Reshaping a minibinder against a DUF3224 domain-containing protein

The binder covers an exposed strand edge and neighbouring loops on its target, a DUF3224 domain-containing protein. All structures and effects described here are computed, and none has been confirmed by experiment.

Target sequence: MAAHRPAPAVRETERTTMPAQTTGRISYANWTEQPIGSDATSPRLARACVTNNFSGGIEADRTACEYTIVYTSDKTGTFTGLELLTGRLDGREGSFVLEERGAFDADGTVRCTFEVVPGSATGDLVGLSGSGSFRCEAGSPSFPYTFDYRMD

Starting binder, 84 residues: MAIEPDEEYTLDDPEFAGINAYAEIWSAEGEGDEILYTFRISLRDEDGNLLISMQNVAVSNDEDDVEEAFRDAAREALAQLRAQ

Initially, the binder's third strand pairs with the target's edge through backbone hydrogen bonds, from binder S53 to target E33 and from binder Q55 to target W31. Every swap is in the binder, and each mutant is built on the running best and compared with it.

Mutant 1. Scoring M54V suggests essentially unchanged binding to the target. On the third strand, valine rests against target T32 just as methionine does, so the shorter side chain appears sufficient for that contact. The starting design remains the running best.

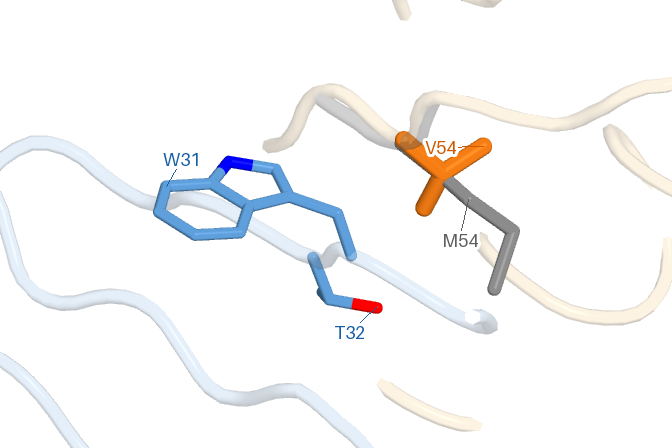
M54V beside target W31 and T32, with the old side chain in gray, the new one in orange and target residues in blue. In every panel, a dashed line is a polar contact in that particular model; some don't hold up in repeat predictions, and the text doesn't count them.

Mutant 2. V57F is expected to strengthen the complex. Valine at this third-strand position has no lasting target contact, whereas phenylalanine reaches target Y28, S140 and P141. Binder L36 also meets target P141, and binder N56 gains a hydrogen bond to target N30. The larger ring probably bridges a gap, finding suitable nonpolar partners in the tyrosine and proline rings. V57F is carried forward.

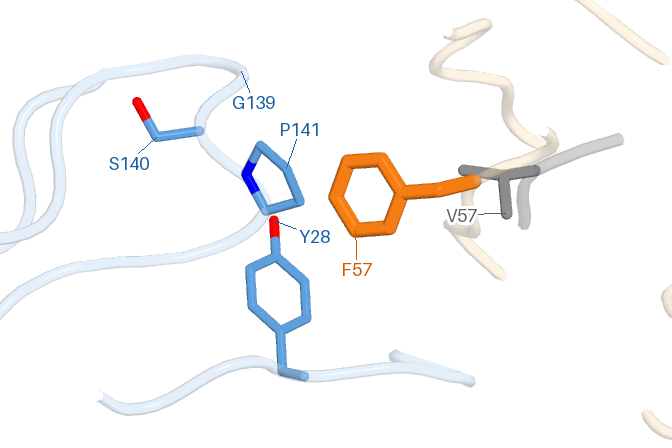
V57F with target Y28, G139, S140 and P141.

Mutant 3. With G30P/Q80R, the predicted interaction benefits. Binder position 30, on the first strand, stays clear of the target with either residue. On the helix, arginine keeps glutamine's hydrogen bond to target T32, while binder I52 takes over from M54 in nestling against that threonine. These contacts offer no clear explanation, and neither swap can be credited alone. Both join the running best.

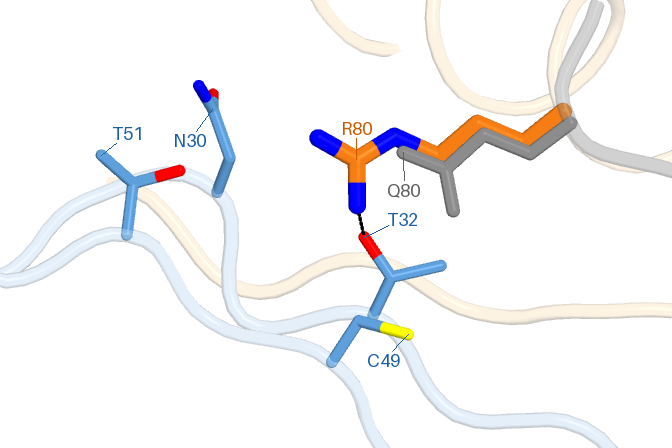
Q80R with target N30, T32, C49 and T51.

Mutant 4. For S53A/F57K, modelled binding deteriorates sharply. The binder can no longer be placed reliably, so there are no new contacts to read. Lysine puts a flexible, charged chain where a ring lay against target Y28, S140 and P141. That is a plausible cause, but the swap at position 53, which pairs with target E33, may also contribute. Neither is kept.

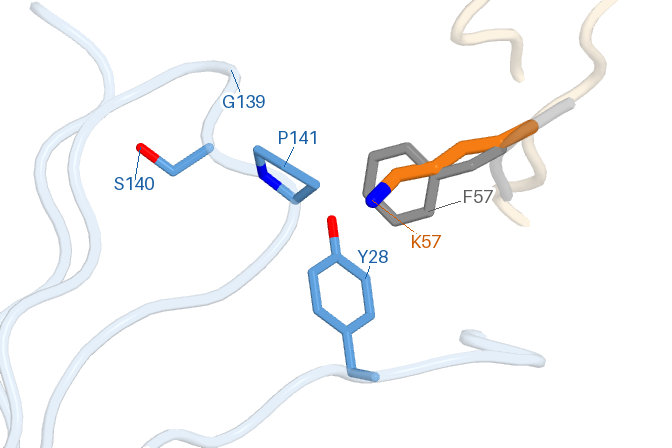
F57K with target Y28, G139, S140 and P141.

Mutant 5. Predicted affinity after S27I is improved. Serine on the first strand has no persistent target contact, while isoleucine grazes target A138 and G139. A branched nonpolar side chain may suit these small loop residues, and it is also generally comfortable in a strand. This mutant becomes the running best.

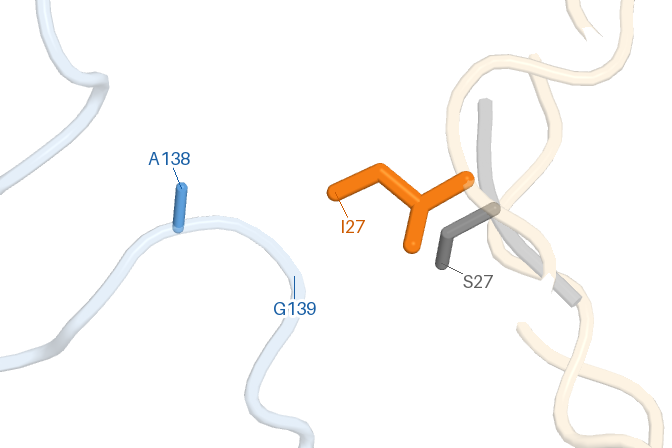
S27I next to target A138 and G139.

Mutant 6. Were the binder to take on S53P/Q55E, the predicted result would be a large loss of binding. No dependable bound arrangement emerges. Both swaps affect the strand pairing: binder S53 bonds to the backbone of target E33, and binder Q55 bonds to the backbone of target W31, lies against its ring and hydrogen-bonds to target Y28. Proline could disrupt the pairing, and glutamate could be repelled by E33. Both are dropped.

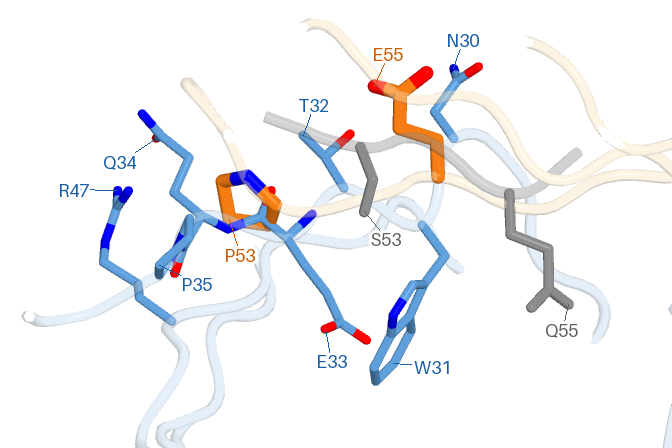
S53P/Q55E laid onto the earlier design's pose, with target N30 to P35 and R47.

Mutant 7. Scoring S53P alone suggests far poorer binding. The binder's placement is again uncertain. Proline has no amide hydrogen to donate and restricts the backbone, which likely spoils the pairing with target E33. This swap is enough to account for the previous loss, leaving the effect of Q55E unknown. Serine stays.

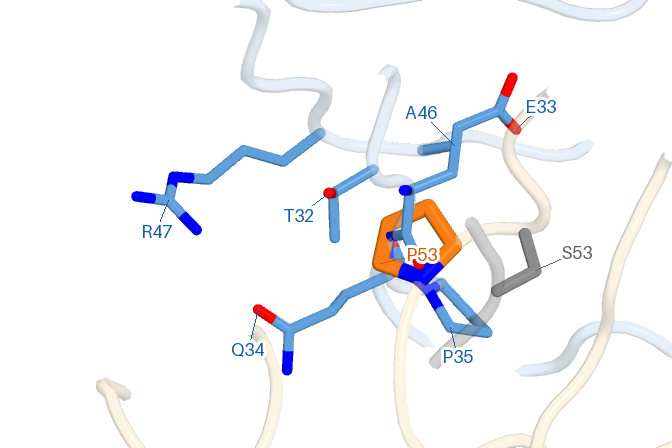
S53P laid onto the earlier design's pose, with target T32 to P35, A46 and R47.

Mutant 8. A73S/E76D is expected to strengthen the complex. Both positions are on the helix, and neither original residue holds a target contact. S73 still has none, and D76 only brushes target N30. Elsewhere, binder R44 forms a salt bridge with target D39, while binder R80 loses its hydrogen bond to target T32. These mixed changes do not pin down a cause. The pair is carried forward.

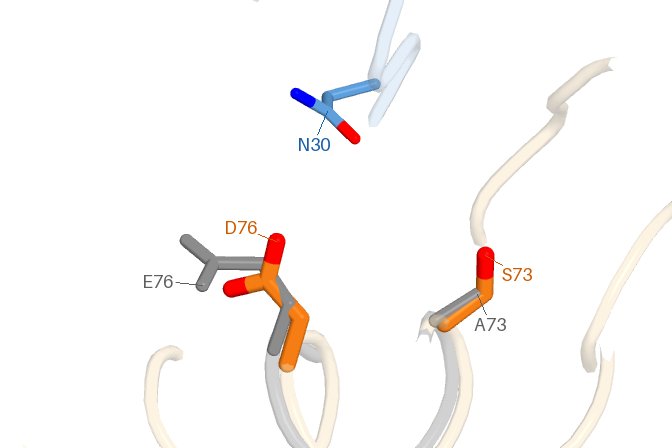
A73S/E76D with target N30.

Mutant 9. With N56Q, the modelled interaction suffers. Like asparagine, glutamine on the third strand hydrogen-bonds to target N30, including its backbone. It also presses against that residue, while binder M54 loses touch with it. The longer side chain may crowd a spot that fits the shorter amide, a reminder that preserving hydrogen bonds need not preserve the fit. Asparagine is retained.

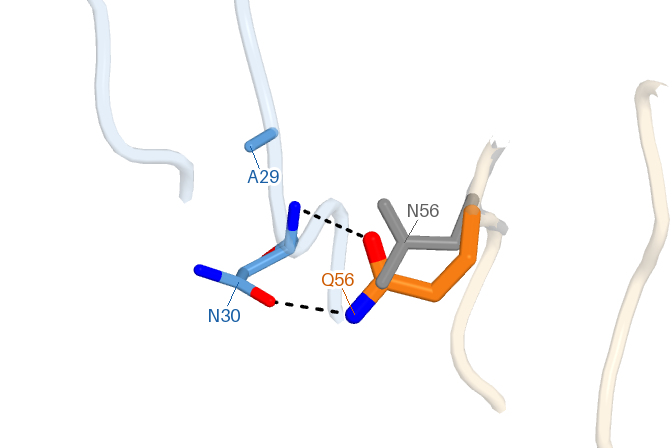
N56Q beside target A29 and N30.

Mutant 10. For S53A/Q55F, predicted binding deteriorates greatly. Both positions keep their backbone bonds, and phenylalanine lies against target W31 and E33. However, glutamine's hydrogen bond to target Y28 disappears, as does the bond from binder N56 to the backbone of target N30. A rigid ring may fit poorly here, but S53A could be responsible too, especially as it appears in an earlier large loss. The running best stands.

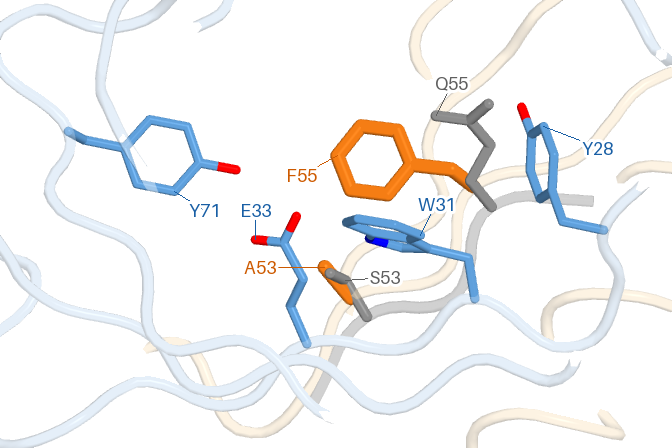
S53A/Q55F with target Y28, W31, E33 and Y71.

Mutant 11. Computed affinity after Q55R/N56E is greatly reduced. Arginine keeps the contacts with target W31, loses the bond to Y28, and adds a salt bridge to E33 and a hydrogen bond to Y71. Glutamate, however, gives up asparagine's bonds to target N30. Binder M54 also parts from N30, and binder T38 from target G139. Losing the hold on N30 may outweigh the additions, although the swaps are not tested separately. Neither is adopted.

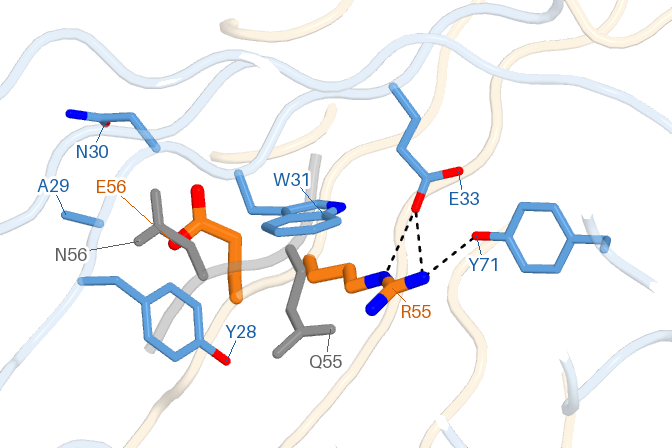
Q55R/N56E with target Y28, A29, N30, W31, E33 and Y71.

Mutant 12. Were the binder to take on N49R/Q55M, little change in binding would be expected. Loop position 49 skims target D39 with either residue, and the salt bridge from binder R44 to D39 is lost. Methionine preserves the contacts with target W31 and leans on Y28 instead of hydrogen-bonding to it. That hydrogen bond therefore seems replaceable, at least in this combination. The running best is unchanged.

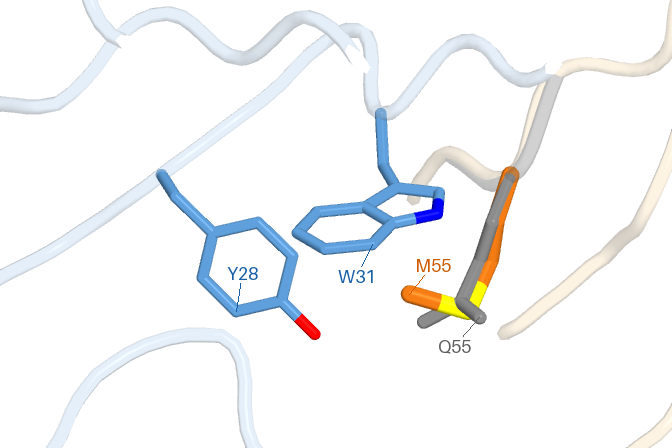
Q55M with target Y28 and W31.

Mutant 13. Scoring S53T suggests about the same binding. Threonine keeps serine's backbone bond to target E33, consistent with this position needing an intact strand backbone and having room for an extra methyl group. Binder R44 again loses its salt bridge to target D39, without evident cost. Serine remains.

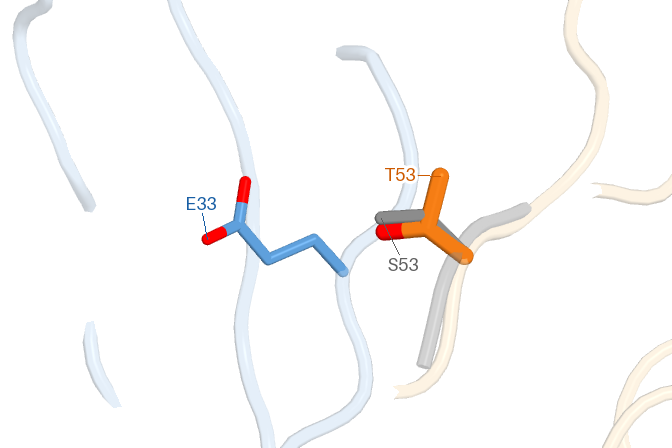
S53T beside target E33.

Mutant 14. I19L/M54Q is expected to strengthen the complex. Loop position 19 makes no sustained target contact before or after. At position 54, methionine touches target N30, while glutamine lies against both N30 and T32 and hydrogen-bonds to T32. An amide plausibly suits these polar neighbours, though a contribution from I19L cannot be excluded. Both enter the running best.

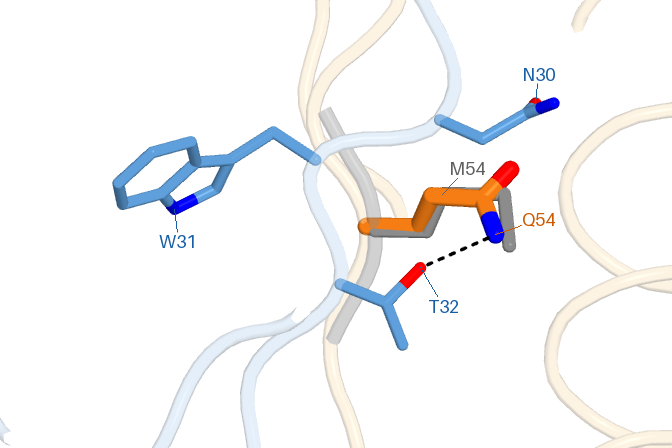
M54Q with target N30, W31 and T32.

Mutant 15. With L36E, the predicted interaction suffers. Leucine on the second strand sits against target P141, and glutamate loses that contact. Binder I27, T38 and F57 also separate from target A138, G139 and Y28, respectively, although binder N56 gains contact with target N30. Introducing a charge probably loosens this largely nonpolar cluster. Leucine stays.

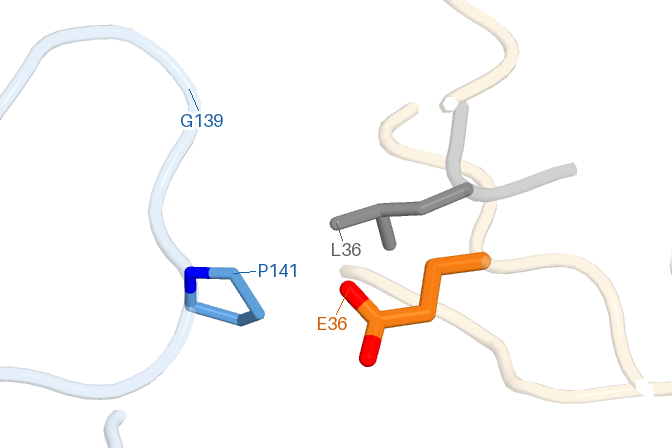
L36E near target G139 and P141.

Mutant 16. For E7D/I41V, modelled binding holds roughly steady. Neither position 7, in a loop, nor position 41, on the second strand, engages the target with either side chain. Conservative shortening away from the interface seems to matter little, and the swaps are not kept.

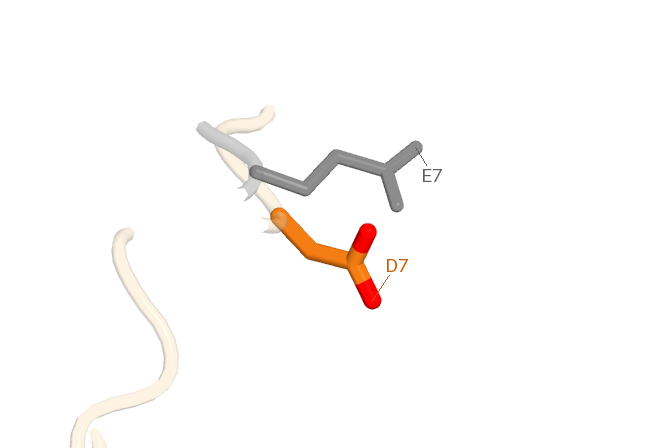
E7D, with no target residue close enough to be drawn.

The overall best is mutant 14, which carries I19L/S27I/G30P/M54Q/V57F/A73S/E76D/Q80R. It is predicted to bind far better than the starting design, with a confidently modelled interface.

Final binder: MAIEPDEEYTLDDPEFAGLNAYAEIWIAEPEGDEILYTFRISLRDEDGNLLISQQNFAVSNDEDDVEEAFRDSARDALARLRAQ

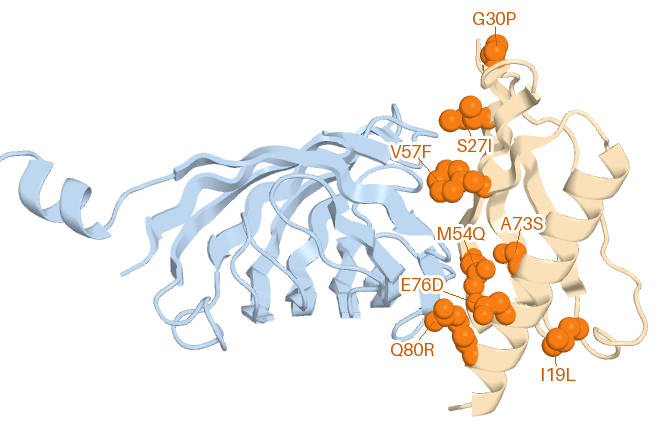
The final complex, with the target in pale blue, the binder in pale orange and side chains that differ from the start as orange spheres.

Against this target, the predictions favor a binder strand that pairs with the backbone of target W31 and E33. Along that strand, position 53 accepts serine or threonine, and position 55 suits a slender, uncharged glutamine or methionine against target W31 and Y28. Position 56 prefers the short amide of asparagine facing target N30. Glutamine at 54 offers a hydrogen bond to target T32, though its benefit is seen only alongside another swap.

At the target's A138 to P141 loop, the predictions favor nonpolar side chains: isoleucine at binder 27, leucine at 36 and an aromatic ring at 57 that also reaches target Y28. Binder R40 and R44 add salt bridges to target E33 and D39, but the latter appears dispensable.

The changes to avoid are proline at binder 53, a longer side chain at 56 and a negative charge at 36. Alanine at 53, lysine at 57, and phenylalanine, arginine or glutamate at 55 call for caution, since each appears only in paired swaps with much weaker predicted binding.